Q: The target is the bacterial Mth938-like domain-containing protein: MLQLESIKDAYSFHSYDKHSAKLIKPDNNVHTNHSTENDLIEISSTTMIYKNVLKSDNLPASFNEFNEQCIENLLEYDAEIFLIGTGSSSRFPDKSILQYIAGNKLSIDFMDTGAASRTYNILTGEYRKVAVLIFFK

The starting nanobody, numbered sequentially, is: QVQLVESGGGLVQPGGSLRLSCVDSRSGVSYIITNWYRQAPGKERELVAALILSSLTKYADSVKGRFTISRDNAKNTVYLQMRDLKPEDTAVYYCNLLDMDTFRYLPWGQGTQVTVSS

This is the structural model for those sequences.
């Protein structure tokens, strides 16, 4: 269990395992002390998360399929921090993708999905604009 | 257990430069947030600069354009390059690191004194 309370304007991670995660919905009501099961959303496929937006359509099923289009789609969000959760272990994308990132001077951080979930919660809890793409595979 | 060691401070005239270092004795460590704080006598500790993940930097308005935060991952060393120093920059400077493995800030070090006077 990573977090019990919702925050304004952003999803947060409640809990995760190697196959799925549960998210807390954004909430403008600061008096809510605990999220109920009805306030949780479960994700089990590749999902992009930014503020109050969740998208899982038309995303690669596994990190092995991570490509430039994933990056281009992620960069459309008005975020200052871009995270990639690489599944149960920390992985890097193909060399060509790393060269693309470096050549375009992009700031994208790769880490296992558990680390990405925790990092996202910390940074959004500090009101930073974080977009994260979470893989489970 | 883990002890951060700040160094590179000293006495310098206005307009001068210093480069502060912050060394973590461990190897292969990553940080979520790397901060430099400073504390002048009789004042509260204030944030001066931050490096978030690999490249996002933030600076206090009073030091923008004069200070640069950076990191050498091979040496586990964080730097604060200070240029065009002013008397109001006089303070003890501290690094403050949020560990990516434990998700906790490391204990404070002793800091390094920067004194800017004519």
């Amino acid at each position: 269990m990573l977090q019990l309370e919702s925050i304004k304007d952003a999803y947060s991670f409640h809990s995760y395992d190697k196959h799925s995660a549960k998210l807390i919905k954004p909430d403008n009501n600061v008096h809510t002390n605990h999220s109920t099961e009805n306030d949780l959303i479960e994700i089990s496929s590749t999902t992009m998360i930014y503020k109050n937006v969740l998208k899982s359509d038309n995303l690669p099923a596994s990190f092995n399929e991570f490509n430039e289009q994933c990056i281009e789609n992620l960069l459309e969000y008005d975020a200052e921090i871009f995270l990639i959760g690489t599944g149960s272990s920390s992985r890097f994308p193909d060399k060509s993708i790393l060269q693309y990132i470096a050549g375009n001077k992009l700031s994208i951080d790769f880490m296992d999905t558990g680390a990405a979930s925790r990092t996202y919660n910390i940074l959004t809890g500090e009101y930073r604009k974080v977009a994260v793409l979470i893989f489970f595979k | 257990q883990v002890q951060l060691v700040e160094s590179g401070g000293g006495l310098v005239q206005p307009g001068g430069s210093l480069r502060l270092s912050c060394v973590d004795s461990r190897s292969g460590v990553s940080y979520i947030i790397t901060n430099w704080y400073r504390q002048a006598p009789g004042k509260e500790r204030e944030l001066v600069a931050a490096l978030i993940l690999s490249s996002l930097t933030k600076y206090a308005d009073s030091v923008k354009g004069r200070f640069t935060i950076s990191r050498d991952n091979a040496k586990n060393t964080v730097y604060l390059q200070m240029r065009d120093l002013k008397p109001e920059d006089t303070a003890v400077y501290y690094c403050n690191l949020l560990d990516m493995d434990t998700f906790r800030y490391l204990p404070w070090g002793q800091g390094t004194q920067v004194t800017v006077s004519s």

A: Every structure here is computed, and the effect of each mutation is inferred from those predictions rather than measured.

Q: The binder's F103, in CDR3, rests against the target's helical residues A115, R118 and I122. Could F103W boost binding?

A: No, it is predicted to reduce binding. W103 keeps the target's R118 and I122 but loses A115, and the binder's L98 comes away from I122. The larger ring may fit awkwardly in this design. The starting sequence remains the current lead.

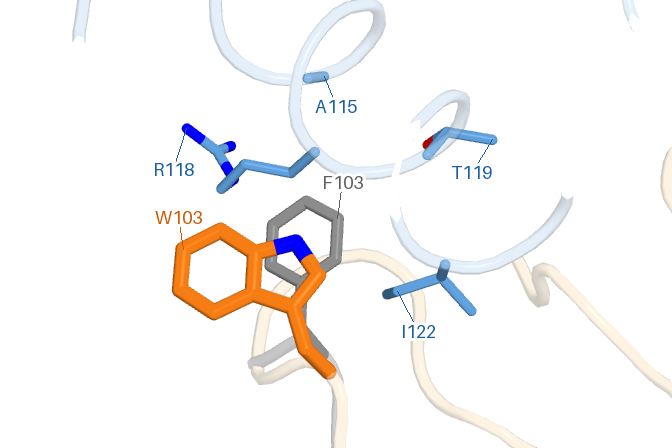
F103W beside the target's A115, R118 and I122, with the old side chain gray, the new one orange and target residues blue. Each close-up shows one of several predicted models, with close polar atoms joined by dashes; the description keeps to bonds found in a majority of the models.

Q: In CDR2, L53 lies against the target's D109, T119 and L123, while S55 hydrogen-bonds to its S107. Would an L53N, S55A variant outcompete the current lead?

A: No, it is expected to lose heavily. No reliable binding arrangement emerges. Asparagine makes a nonpolar contact polar and alanine removes a hydroxyl, so either could be responsible.

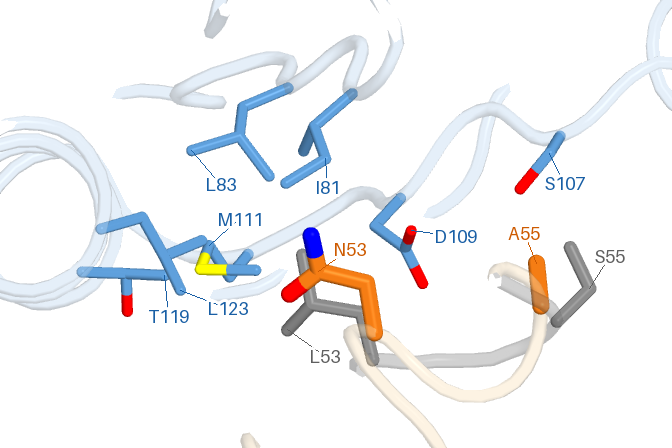
L53N and S55A, overlaid on the earlier pose, near the target's S107, D109, T119 and L123.

Q: L98, in CDR3, touches the target's I122. Is the L98K variant a weaker or stronger partner?

A: Much weaker, the prediction suggests, and the binder's placement becomes uncertain. Lysine probably puts a charge against a hydrocarbon side chain that cannot compensate for the lost water.

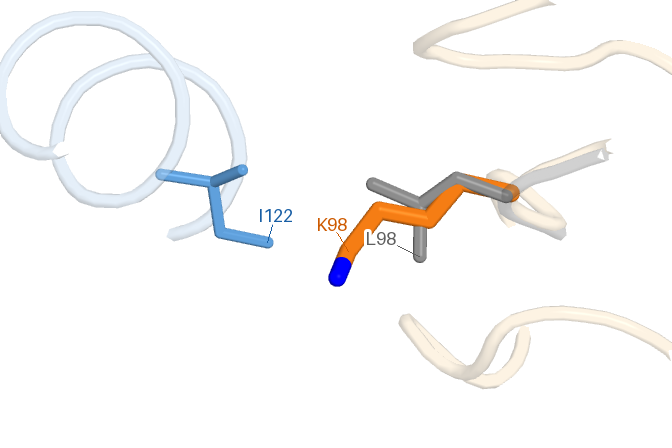
L98K beside the target's I122.

Q: I52, in CDR2, sits against the target's L123 and R128. Could I52F improve affinity?

A: No, predicted affinity falls. The binder adopts a different pose, with F52 meeting the target's strand residues D109 and M111 instead. The ring may be too bulky for the space isoleucine occupies.

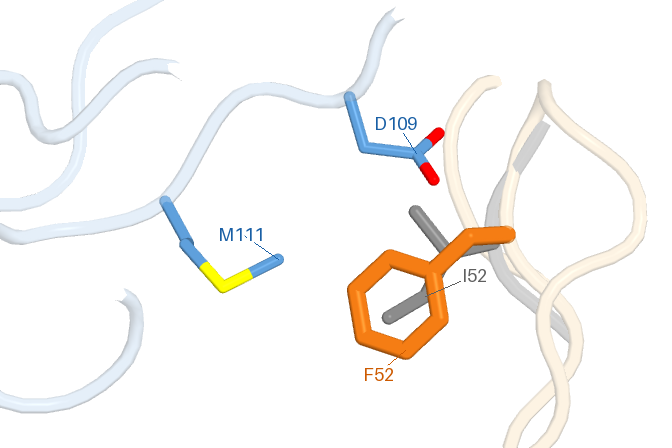
I52F near the target's D109 and M111, with the old binder overlaid on the new pose.

Q: Would F103H, changing the ring that meets the target's A115, R118 and I122, beat the current lead?

A: Plausibly not; they look evenly matched in the prediction. H103 retains R118 and I122 and adds a hydrogen bond to R118, but loses A115. The target's I122 also gains the binder's I32 and loses its L98. These gains and losses may cancel, and the current lead stays.

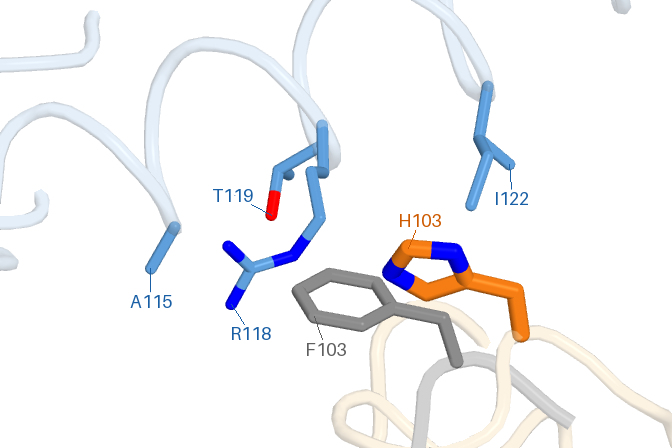
F103H among the target's A115, R118, T119 and I122.

Q: L56, in CDR2, contacts the target's E80 and I81, while L106, in CDR3, has no consistent partner. Is the L56F, L106S variant weaker or stronger?

A: Stronger, by the prediction, and it becomes the current lead. F56 meets the same residues, and S106 stays clear of the target. The binder's Y105 gains a hydrogen bond to the target's E126, although L53 loses L123 and K58 loses its salt bridge to E80. The ring may cover I81 better, or serine may let CDR3 settle differently; their contributions cannot be separated.

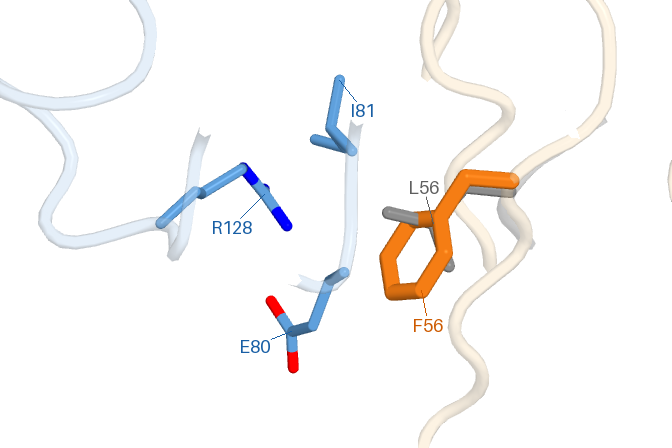
L56F near the target's E80, I81 and R128.

Q: L53 now nestles against the target's L83, D109 and T119. Could L53H strengthen binding?

A: No, predicted binding drops sharply, with no dependable pose. This single mutation shows that position 53 is sensitive in its own right. A flat, polar ring probably suits this spot between strand and helix less well than a branched hydrocarbon.

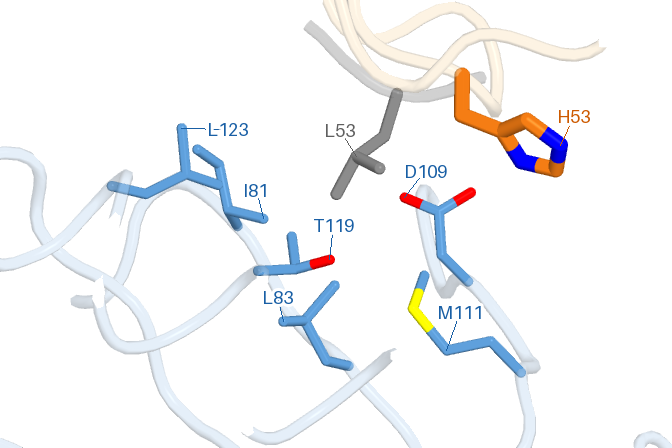
L53H among the target's L83, D109, M111 and T119.

Q: M100, in CDR3, touches the target's M111. Would the M100F variant outcompete the current lead?

A: No, it is predicted to lose. F100 keeps M111 and reaches A115 too, but the binder's I32 leaves the target's T119, and L53 leaves L83. A rigid ring may nudge neighbouring loops away where flexible methionine can adapt.

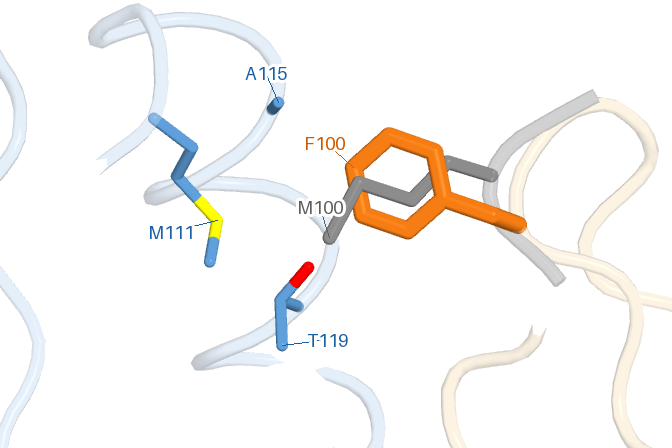
M100F beside the target's M111, A115 and T119.

Q: F56 covers the target's E80 and I81, and F103 leans on its R118 and I122. Do F56P and F103G together make a weaker or stronger partner?

A: Weaker, it appears from the model. P56 has no lasting contact, and G103 only grazes I122. The binder's L53 loses L83 and T119, and the hydrogen bond to the target's S107 passes from S55 to the backbone of S54. Removing both rings probably costs packing, and proline may also reshape CDR2.

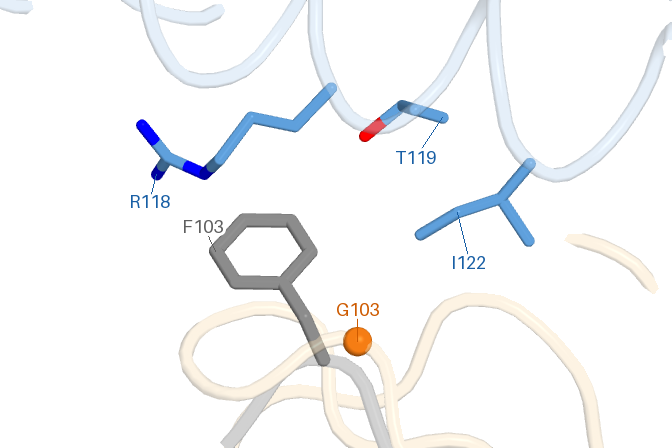
F103G near the target's R118, T119 and I122.

Q: With F56 and S106 in place, F103 contacts the target's R118 and I122. Could F103W boost binding in this setting?

A: Yes, it is predicted to, and this variant becomes the current lead. W103 spans A115, R118 and I122, though the binder's I32 loses T119. The broad ring presumably covers more of the helix. The same mutation fares worse in the starting design, so its fit seems to depend on the earlier pair of mutations.

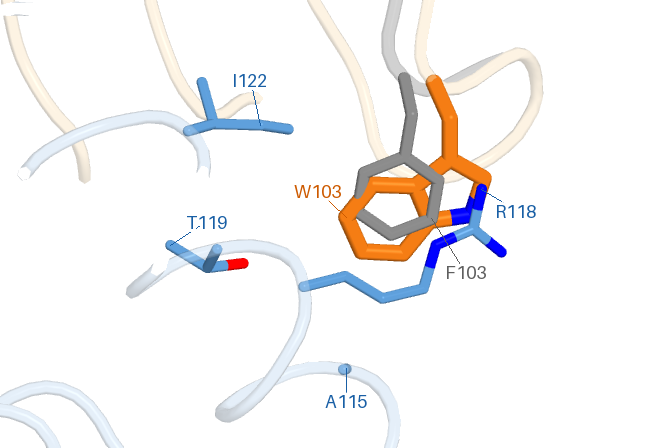
F103W beside the target's A115, R118, T119 and I122.

Q: L53 lies on the target's D109 and T119, and S55 hydrogen-bonds to its S107. Would an L53N, S55M variant beat the current lead?

A: No, it is expected to fall far behind, and the model finds no convincing placement. Methionine cannot replace serine's hydroxyl, and asparagine lacks leucine's nonpolar surface. The damage could come from either or both.

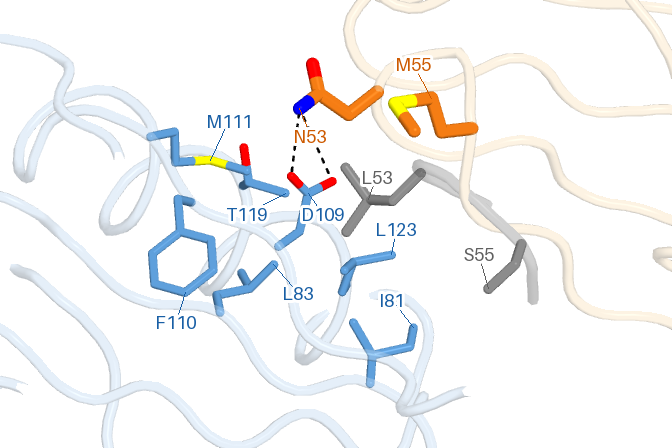
L53N and S55M near the target's L83, D109, M111 and T119.

Q: L53 meets the target's D109 and T119, while Y105, in CDR3, hydrogen-bonds to its E126. Is the L53R, Y105R variant a weaker or stronger partner?

A: Far weaker, according to the prediction. Both positions face acidic residues, yet no trustworthy pose forms. Opposite charges help only when the geometry fits, and arginine may be too long or too costly to bury at one or both sites.

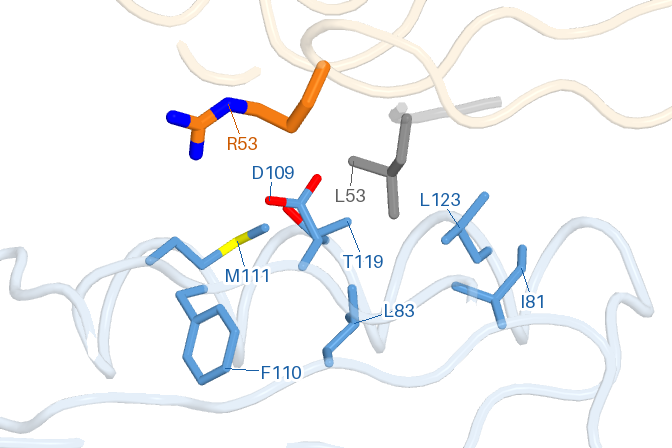
L53R among the target's L83, D109, M111 and T119.

Q: Could L53W with W103Y raise affinity? L53 touches the target's D109 and T119, and W103 its A115, R118 and I122.

A: No, computed affinity falls steeply, and the binder has no well-defined position. Tryptophan may overfill the space at 53. With both mutations present, this says little about tyrosine at 103.

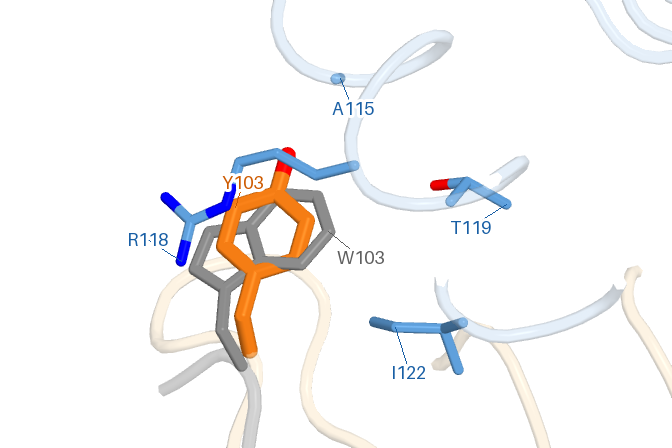
W103Y, overlaid on the earlier pose, near the target's A115, R118 and I122.

Q: T34, in CDR1, makes no regular contact with the target, whereas W103 covers its A115, R118 and I122. Would a T34R, W103G variant outcompete the current lead?

A: No, it is predicted to lose by a wide margin. R34 finds no stable partner, and G103 just brushes I122. The binder's M100 loses M111, while I32 regains T119. Losing the ring is a plausible cause, but arginine could also disturb the binder itself.

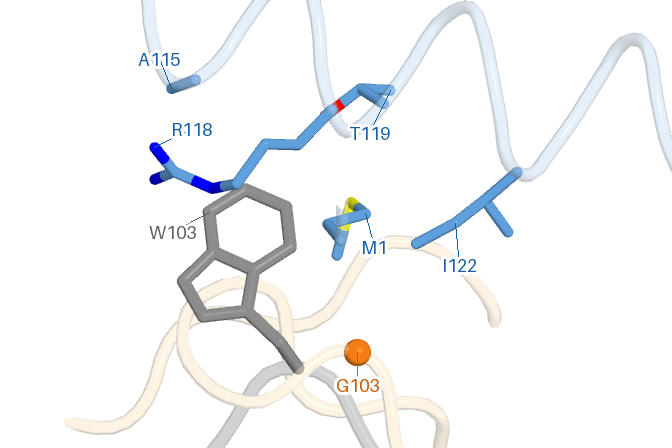
W103G near the target's A115, R118, T119 and I122.

Q: Does W103Q alone, at that same contact with the target's A115, R118 and I122, give a weaker or stronger partner?

A: Much weaker, the model indicates. Q103 holds only I122. The binder's I32 recovers T119 and K58 recovers its salt bridge to the target's E80, but these evidently do not compensate. A flexible amide seems a poor substitute for a broad ring on this helix.

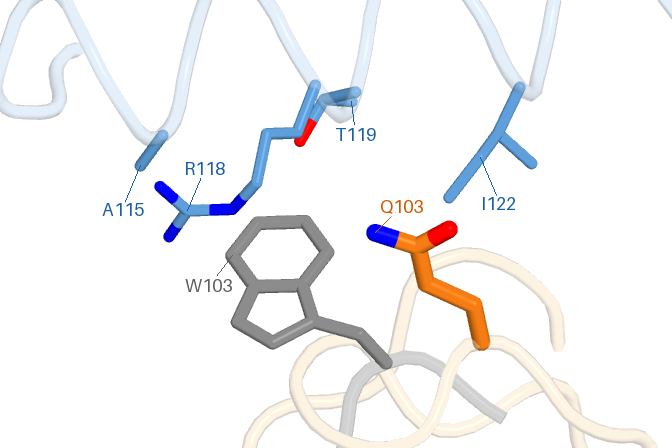
W103Q beside the target's A115, R118, T119 and I122.

Q: L53 rests on the target's D109 and T119, and S54 hydrogen-bonds to D109 through both backbone and side chain. Could L53N with S54Y boost binding?

A: No, binding is expected to decline greatly, and no credible pose remains. Tyrosine probably cannot reproduce serine's short reach to D109. However, every variant containing L53N fares very badly, so the effect of S54Y is unresolved.

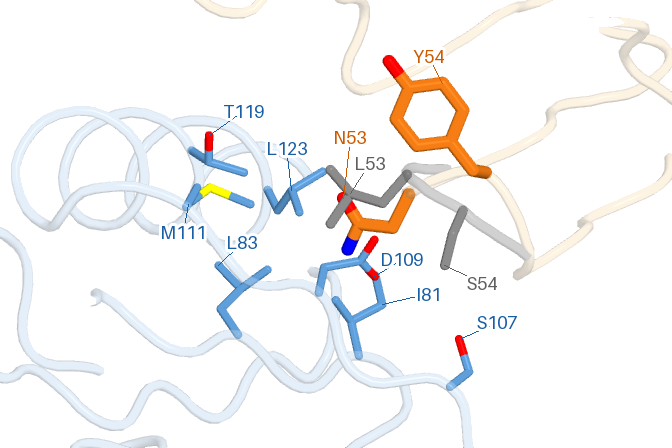
L53N and S54Y, overlaid on the earlier pose, near the target's S107, D109 and T119.

Q: L98 lies against the target's I122. Would the L98I variant outcompete the current lead?

A: Yes, it is predicted to, and it becomes the current lead. I98 still touches I122, so the contacts do not explain the gain. Branching nearer the backbone may improve the fit or steady CDR3 while keeping the site nonpolar.

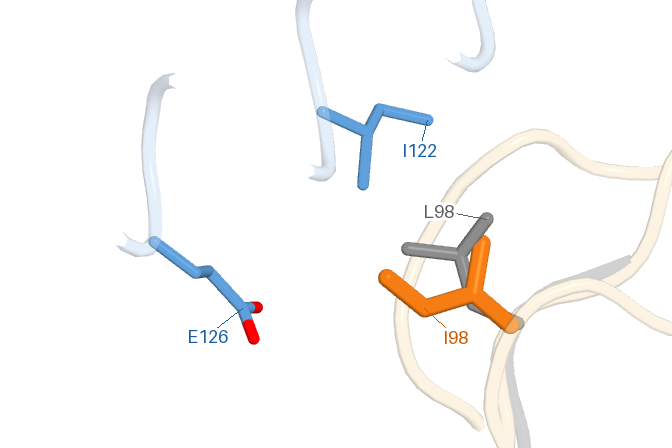
L98I near the target's I122 and E126.

Q: W103 lies across the target's A115, R118 and I122. Is the W103D variant a weaker or stronger partner?

A: Far weaker, in the prediction. D103 touches only I122 and forms no salt bridge with R118. The binder's I32 picks up T119 and I122, and I33 reaches E126, apparently without making up the loss. This part of the helix seems to favor a ring over a short, charged side chain.

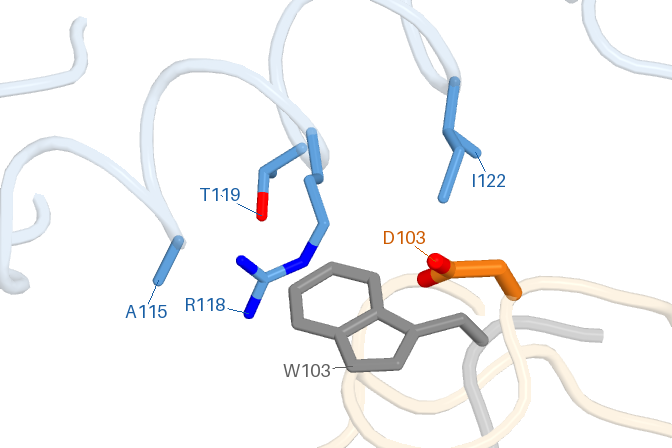
W103D among the target's A115, R118, T119 and I122.

Q: Which design comes out best overall?

A: The one carrying L56F, L98I, F103W and L106S. It is predicted to bind far better than the starting design, with a confidently modelled interface.

Its sequence is: QVQLVESGGGLVQPGGSLRLSCVDSRSGVSYIITNWYRQAPGKERELVAALILSSFTKYADSVKGRFTISRDNAKNTVYLQMRDLKPEDTAVYYCNLIDMDTWRYSPWGQGTQVTVSS

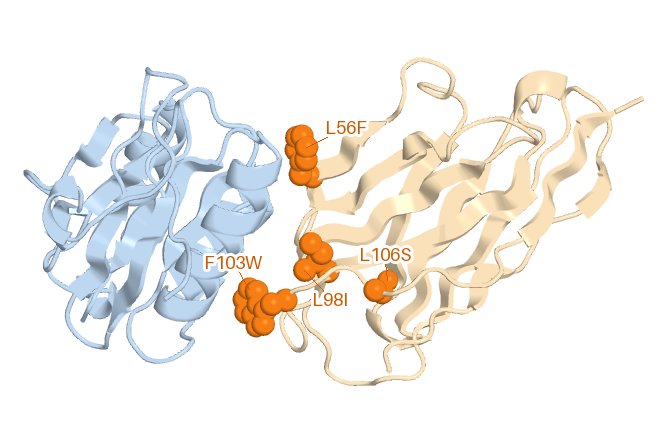
The final complex, with the target pale blue, the binder pale orange and side chains that differ from the start as orange spheres.

Q: What does this target want from a binder?

A: The predictions favor nonpolar coverage of its helix. The binder's I32, I33 and I52 meet the target's L123, and I98 meets I122, where isoleucine does better than leucine. A ring at 103 lies across A115, R118 and I122, with tryptophan preferred once F56 and S106 are present. Y105 adds a hydrogen bond to the target's E126.

Along the neighbouring strands and loops, the favored design keeps leucine at 53 against the target's D109 and T119, flexible methionine at 100 against M111, and phenylalanine at 56 over E80 and I81. Small serines at 54 and 55 hydrogen-bond to the target's D109 and S107, although neither is changed on its own.

The predictions argue against replacing L53, putting phenylalanine at 52 or 100, placing lysine at 98, or giving up the ring at 103. Here, side chains that fit the surface appear more useful than charges added opposite the target's charged residues.